Researcher: The target is UniProt Q12XB4: MLDFVGLGLFDEKDISLKGLEKIHNADKVYVEFYTSILMGTDLEKMEMLYKKKITVLSREDVEQHAEDWLVDAKDSNVVFLTGGDTMVSTTHVDLRLRAADMGIKTTLIHGASIASAICGLSGLQNYRFGKSVTIPHPYVSNRGVRVVSQTPYDTIKNNIEAGLHTAVFLDIDKDKGYMTVNQAMEILLEVEGKLGEGVMVDRLAVGIARAGSPSPVVKADYIEALRDYYLGGPLHIVVIPAELHFVEAEALVKLAGAPEGILENID

The starting nanobody is: EVQLVESGGGVVQPGGSLRLSCAASGFTVSDYYLYWYRQAAGIERELIAYIRSYGQMKYVDSVKGRFTISRDNSENTMYLQMNSLRAEDTGLYYCARVKYTYDSSGYRRYYFDHWGQGTLVTVSS

In silico complex, binder last:
Amino acid sequence: MLDFVGLGLFDEKDISLKGLEKIHNADKVYVEFYTSILMGTDLEKMEMLYKKKITVLSREDVEQHAEDWLVDAKDSNVVFLTGGDTMVSTTHVDLRLRAADMGIKTTLIHGASIASAICGLSGLQNYRFGKSVTIPHPYVSNRGVRVVSQTPYDTIKNNIEAGLHTAVFLDIDKDKGYMTVNQAMEILLEVEGKLGEGVMVDRLAVGIARAGSPSPVVKADYIEALRDYYLGGPLHIVVIPAELHFVEAEALVKLAGAPEGILENID
Amino acid sequence: EVQLVESGGGVVQPGGSLRLSCAASGFTVSDYYLYWYRQAAGIERELIAYIRSYGQMKYVDSVKGRFTISRDNSENTMYLQMNSLRAEDTGLYYCARVKYTYDSSGYRRYYFDHWGQGTLVTVSS
């Protein structure tokens, strides 16, 4: 039997009681850290609280060599841990399909997802979000040209035209580090400078740091001002609102420190 | 000791090209915001371009498409490639280092803490 267990947002305490029960009854416990990162914990803290040995799987183990460890679930209880909620923003449905082909029963034990947490933190309505996107770190090409992805700009543009908010995930790289809201605003402004379409001109953005921690930071301002705002340590995420309903705008002003002037432009 | 030394200025024909260098010492160029300014005779210094520590570049409209700012971390040097030069580009070109602190509201306050001596560019036939 294979149980997928979500770890939630921030630390080892975010696991559900149902998830913890599955771990306690498991013969083997696996985790992957490549789809998400729990900034408030590490493997040692997880093993200490859960009182179970946890084996870390690589992307290759999960995506290319899954049957090597899935076979254990034919005659024992196997738990597979993922940050957030197990199936949200992951390809792990493929593991469920492979398990089904092997005659392995699967279950889902949900955890809190960043996709829902940004709605609560910002006050923006969940049904008003469009396609999400990730801003990758810029790089310098072989010809010495700075390459900056246009895809995040285009995604935000298309969502705004449809009246939809954009969840903007920020790149993680071992050499370049955790992208900050400041860097993300710089990238969007750089692409705006190239395209000149006005999408990022006088555009409101919401910076969110350390969602799920005891002291998250949520700050809304125009992109150019937010570029210069200190949110503290990682992980950061950005939300680009489209047209705001009055309650959404009020929430951004009162809860995220948005400029009060945004209330004057509500239809 | 923090120093910025500009070089590469000279006399060039309209439509020509020059590459200015700003050699830095006492700090790492990639850790700071670096700006190019120019000053024509009798006029205040004007912003030309900057490069931020994360690599974002910005240009004023009058030079956009003609000038390219860059830096080389191994040489600890910032550059300004100037193409399609015009008589109006004549002036003394300065580089400057910009720092910031956070104010009590959490926002950055920028200031110029070091300037180079400048390098002269003359665009004439």
């Amino acid at each position: 039997m294979l149980d997928f267990v979500g770890l939630g947002l921030f630390d080892e305490k975010d696991i559900s009681l149902k998830g913890l029960e599955k771990i306690h009854n498991a013969d083997k416990v696996y985790v992957e850290f490549y789809t998400s990162i729990l900034m408030g914990t590490d493997l040692e803290k997880m093993e200490m609280l859960y009182k179970k040995k946890i084996t870390v799987l690589s992307r290759e183990d999960v995506e290319q060599h899954a049957e090597d460890w899935l076979v254990d679930a034919k005659d024992s209880n196997v738990v597979f841990l993922t940050g957030g909620d197990t199936m949200v923003s992951t390809t792990h449905v493929d593991l469920r399909l492979r398990a089904a082909d092997m005659g392995i029963k699967t279950t889902l034990i949900h955890g809190a997802s960043i996709a829902s947490a940004i709605c609560g933190l910002s006050g923006l309505q969940n049904y008003r979000f469009g396609k999400s996107v990730t801003i990758p770190h810029p790089y310098v090409s072989n010809r010495g040209v700075r390459v900056v992805s246009q895809t995040p700009y285009d995604t935000i543009k298309n969502n705004i035209e449809a009246g939809l908010h954009t969840a903007v995930f920020l790149d993680i790289d071992k050499d370049k580090g955790y992208m900050t809201v400041n860097q993300a605003m710089e990238i969007l402004l750089e692409v705006e400078g190239k395209l000149g379409e006005g999408v990022m001109v006088d555009r409101l953005a919401v910076g969110i740091a350390r969602a799920g921690s005891p002291s998250p930071v949520v700050k809304a301002d125009y992109i150019e001002a937010l570029r210069d705002y200190y949110l503290g340590g990682p992980l950061h995420i950005v939300v680009i609102p489209a047209e705001l309903h009055f309650v959404e705008a009020e929430a951004l002003v009162k809860l995220a420190g948005a400029p009060e002037g945004i209330l004057e432009n509500i239809d | 000791e923090v120093q910025l030394v500009e070089s590469g200025g000279g006399v060039v024909q309209p439509g020509g090209s020059l590459r200015l260098s700003c050699a830095a010492s006492g700090f790492t160029v990639s850790d700071y915001y670096l700006y190019w300014y120019r000053q024509a005779a009798g006029i205040e210094r004007e912003l030309i371009a900057y490069i931020r520590s994360y690599g974002q570049m910005k240009y004023v409209d009058s030079v956009k498409g003609r000038f390219t700012i860059s830096r080389d971390n191994s040489e600890n040097t910032m550059y300004l490639q100037m193409n399609s030069l015009r008589a109006e580009d004549t002036g003394l070109y300065y580089c400057a280092r910009v720092k910031y602190t956070y104010d009590s509201s959490g926002y950055r306050r920028y200031y110029f803490d070091h300037w180079g001596q400048g390098t002269l560019v003359t665009v004439s036939s």

Where do they meet?

Modeller: All structures and outcomes here are computed, not measured. Numbering is sequential along each chain, without an antibody scheme. The binder's CDR2 loop faces the target helix bearing Gln183, Glu186 and Ile187. Its CDR3 loop runs along target Asp228 to Tyr230 and reaches the strand residues Lys219 and Asp221.

Researcher: The first trial pairs Gln56Leu in CDR2 with Tyr107Ile in CDR3. What happens?

Modeller: The variant is predicted to bind far more weakly. In the parent sequence, meaning the best design so far, Gln56 rests against target Glu186, while Tyr107 hydrogen-bonds to target Lys219 and Asp221. The variant has no reliable placement. Isoleucine cannot make those bonds, but either mutation could be responsible.

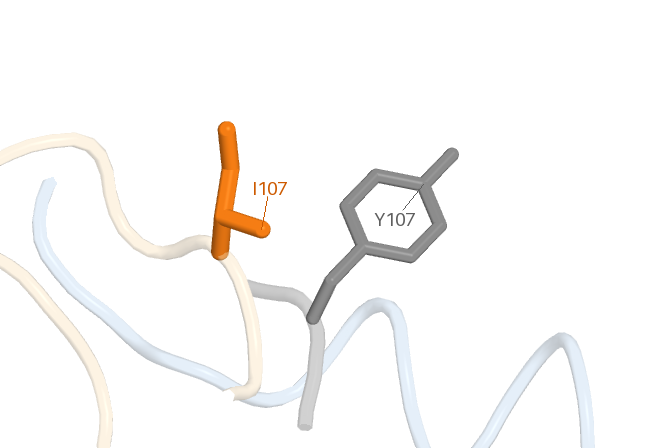
Close-up of Tyr107Ile, with the old side chain gray and the new one orange; target residues, blue elsewhere, are not in view. The close-ups each come from a single predicted structure, whose polar contacts are dashed; the text follows the consensus of the predictions, so the two can differ.

Researcher: What about Gln56Thr with Lys58Phe, both in CDR2?

Modeller: This pair is predicted to bind more tightly, and both enter the parent sequence. Binder Thr56 keeps the contact with target Glu186, adds a hydrogen bond to it and touches Glu190. Binder Lys58 only grazes target Glu224, and Phe58 has no consistent partner here. The contacts point toward threonine, though the trial cannot separate the two.

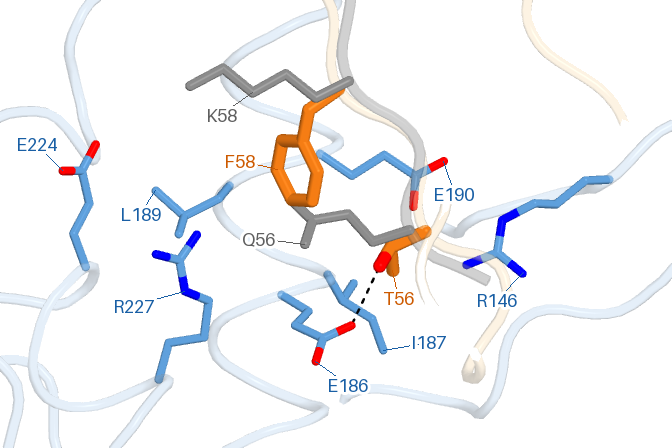
Gln56Thr and Lys58Phe, with target residues including Glu186, Glu190 and Glu224.

Researcher: And Arg108Tyr in CDR3?

Modeller: Predicted binding is much weaker. Binder Arg108 lies against target Asn182 and Asp228 and pairs its backbone with that of Asp228. With tyrosine, no dependable pose emerges. A rigid ring may fit poorly where a flexible chain lies.

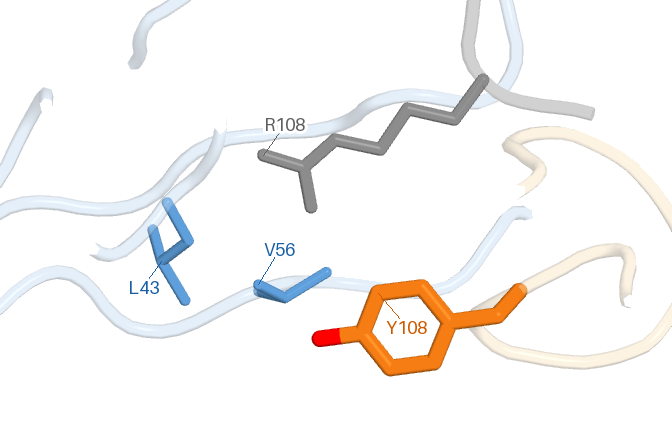
Arg108Tyr, with target Leu43 and Val56.

Researcher: What does Phe58Tyr do?

Modeller: It is predicted to bind about as tightly, so Phe58 stays. Neither ring holds a steady contact, which may be why the extra hydroxyl matters little. Binder Arg52 loses its contact with target Arg227 and its salt bridge to Asp228, at no evident cost.

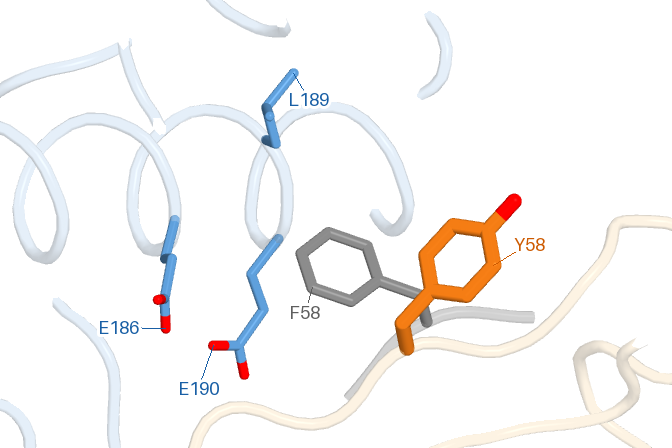
Phe58Tyr, with target Glu186, Leu189 and Glu190.

Researcher: How about its CDR2 neighbor, Met57His?

Modeller: That variant is predicted to bind more tightly and becomes the parent sequence. Methionine leans on target Arg146, whereas histidine makes a backbone hydrogen bond to target Glu190. Binder Arg108 also regains a salt bridge to target Asp228 that disappears in the second trial. The benefit may come from how the loops settle, more than from the histidine ring itself.

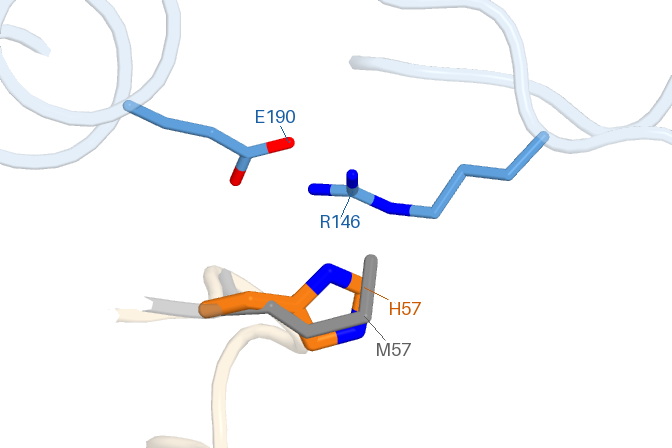
Met57His, with target Arg146 and Glu190.

Researcher: What follows from Arg52Asp, also in CDR2?

Modeller: It is predicted to bind far more weakly. Binder Arg52 forms salt bridges with target Glu186 and Asp228, although it sits near the positive Arg227. The aspartate variant cannot be placed with confidence. Putting a negative charge beside two carboxylates probably causes repulsion.

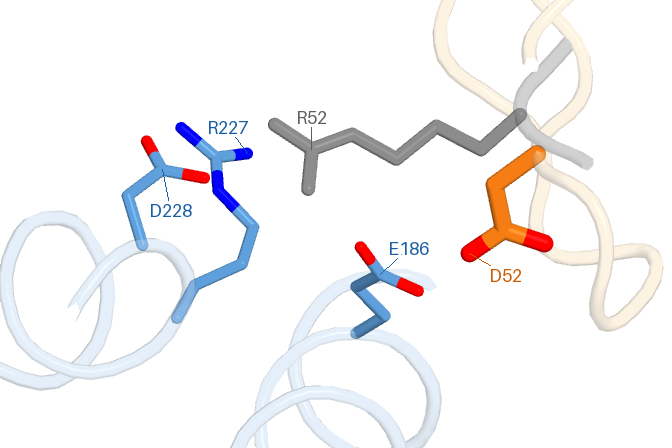
Arg52Asp, with target Glu186, Arg227 and Asp228.

Researcher: And Tyr102Leu in CDR3?

Modeller: Much weaker binding is predicted. Binder Tyr102 packs against target Tyr230, and the leucine variant has no trustworthy pose. Leucine is hydrophobic too, but perhaps lacks the reach and flat face that suit an aromatic partner.

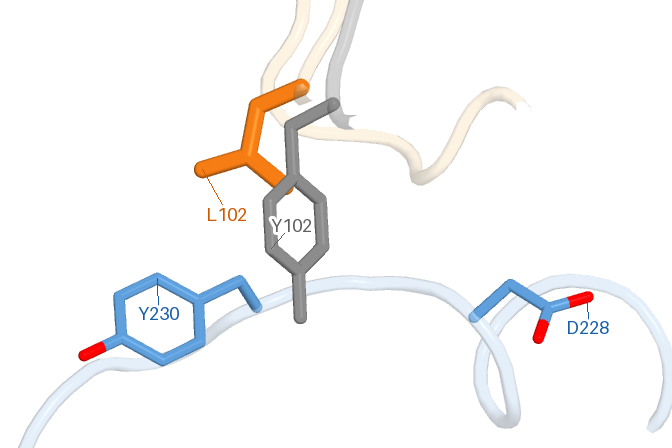
Tyr102Leu, with target Asp228 and Tyr230.

Researcher: What about Tyr102Gln?

Modeller: This too is predicted to bind far more weakly, with its position on the target unresolved. Neither a polar nor an aliphatic replacement serves, which suggests that the ring against target Tyr230 matters. Binder Tyr102 stays.

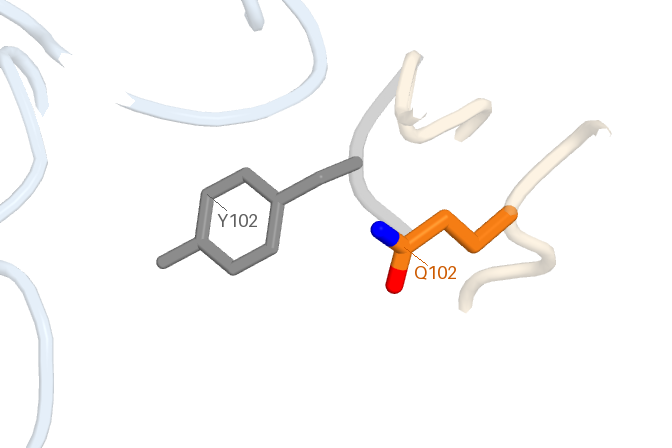
Close-up of the binder mutation Tyr102Gln.

Researcher: How does Arg52His fare?

Modeller: It is predicted to bind more weakly and is not kept. Histidine touches and hydrogen-bonds to target Glu186, but lacks arginine's salt bridges and its contact with target Arg227. Binder Thr56 and His57 also lose their contacts with target Glu190, and binder Arg108 loses its salt bridge. Histidine may be too small to span this site.

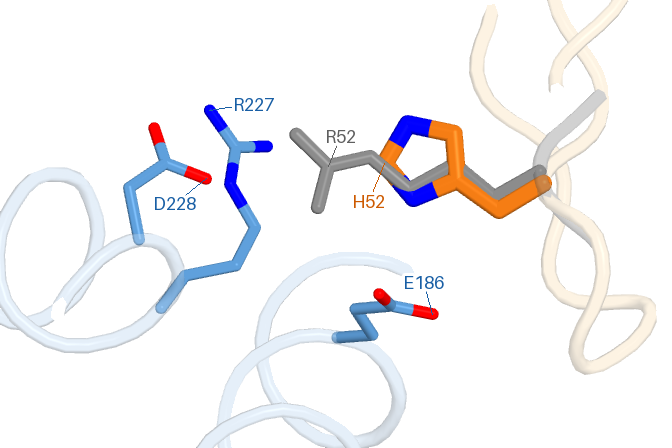
Arg52His, with target Glu186, Arg227 and Asp228.

Researcher: And Arg52Tyr?

Modeller: With tyrosine the nanobody is predicted to bind more tightly, so it joins the parent sequence. Like arginine, it lies against both target Glu186 and Arg227, but it brings no positive charge near Arg227. Binder Tyr54 also gains contact with target Glu186.

Both salt bridges from position 52 go, as do hydrogen bonds from binder Tyr50 to target Arg227 and from binder His57 to target Glu190. Broad packing without repulsion plausibly outweighs those losses. Removing the charge seems insufficient by itself, since histidine is also mostly neutral.

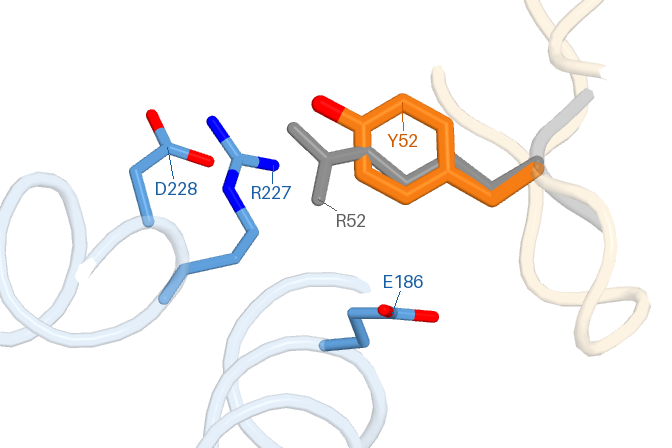
Arg52Tyr, with target Glu186, Arg227 and Asp228.

Researcher: What does Arg108Tyr do in this parent sequence?

Modeller: Again it is predicted to bind far more weakly. Binder Arg108 here has its packing and backbone bond with target Asp228, while the variant finds no convincing pose. The changes in CDR2 do not make the ring acceptable.

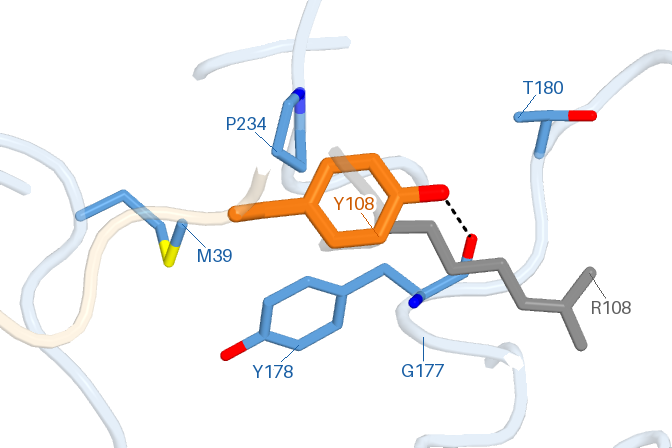
Arg108Tyr, with target residues including Met39, Tyr178 and Pro234.

Researcher: And Arg108Asn?

Modeller: The prediction is again much weaker binding, with no reliable pose, so ring bulk cannot be the whole explanation. Asparagine could in principle make the same backbone bond to target Asp228. Arginine's length and charge may support that pairing, but the contacts do not settle it.

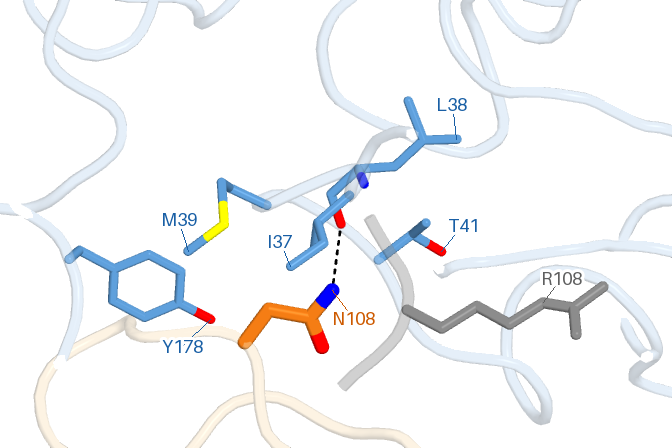
Arg108Asn, with target residues including Ile37, Met39 and Tyr178.

Researcher: What happens with Tyr107Phe?

Modeller: It is predicted to bind far more weakly. Binder Tyr107 nestles against target Lys219, Ala225 and Tyr229, and hydrogen-bonds to Lys219 and Asp221. Phenylalanine lacks only the hydroxyl, yet the binder's placement becomes uncertain. That group can both donate and accept hydrogen bonds, so it probably anchors the ring at this charged pair.

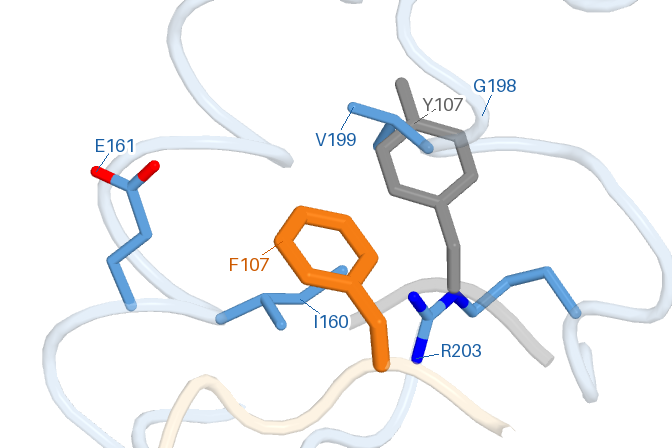
Tyr107Phe, with target residues including Ile160, Glu161 and Arg203.

Researcher: And Thr56Tyr in CDR2?

Modeller: This variant is predicted to bind much more weakly, leaving the parent sequence unchanged. Binder Thr56 hydrogen-bonds to target Glu186 and fits against Glu186, Ile187 and Glu190. Tyrosine yields no well-defined complex, perhaps because it is too large to sit so close to the helix.

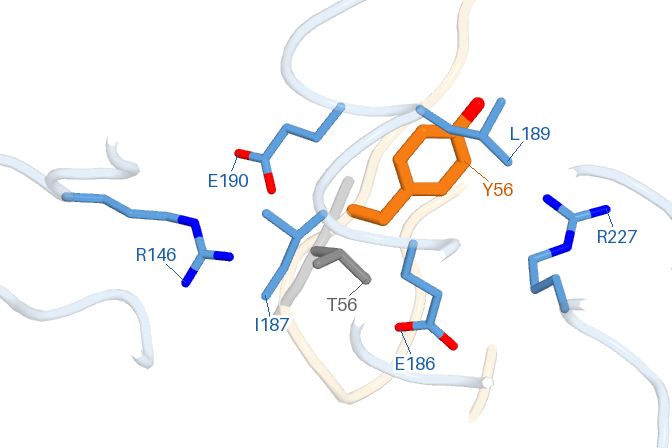
Thr56Tyr, with target residues including Glu186, Ile187 and Glu190.

Researcher: Which design is best overall?

Modeller: The one carrying Arg52Tyr, Gln56Thr, Met57His and Lys58Phe. It is predicted to bind far more tightly than the start, and its interface is modelled with confidence. Its sequence is: EVQLVESGGGVVQPGGSLRLSCAASGFTVSDYYLYWYRQAAGIERELIAYIYSYGTHFYVDSVKGRFTISRDNSENTMYLQMNSLRAEDTGLYYCARVKYTYDSSGYRRYYFDHWGQGTLVTVSS

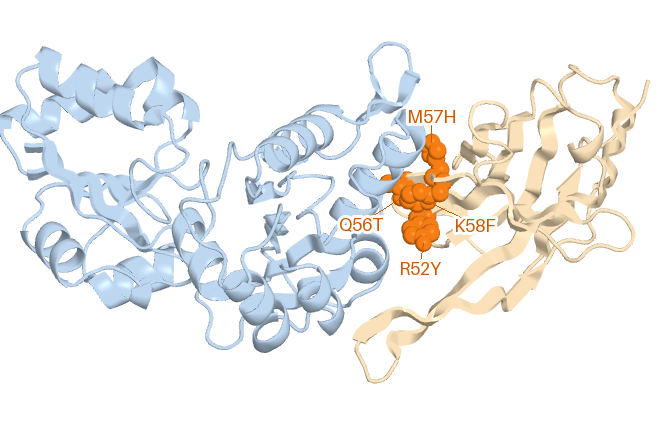
The whole final complex, with the target pale blue, the binder pale orange and side chains that differ from the start as orange spheres.

Researcher: What does this target want from a binder?

Modeller: In CDR3, the predictions favor an aromatic ring at 102 against target Tyr230, tyrosine with its hydroxyl at 107 for target Lys219 and Asp221, and arginine at 108 along target Asp228. Binder Gly106 and Tyr110 add hydrogen bonds to target Tyr230 and Asp228 respectively, though no trial varies them.

In CDR2, they favor a large neutral ring at 52 spanning target Glu186 and Arg227, and histidine over methionine at 57, for reasons that remain unclear. Small, polar Thr56 and aromatic Phe58 are favored as a pair, and in the final complex Phe58 rests on target Glu186, Leu189 and Glu190. Binder Tyr54, also unvaried, hydrogen-bonds to target His137 and packs against the helix.

The predictions argue against aspartate or histidine at binder position 52, a bulky ring at 56, leucine or glutamine at 102, losing the hydroxyl at 107, and tyrosine or asparagine at 108.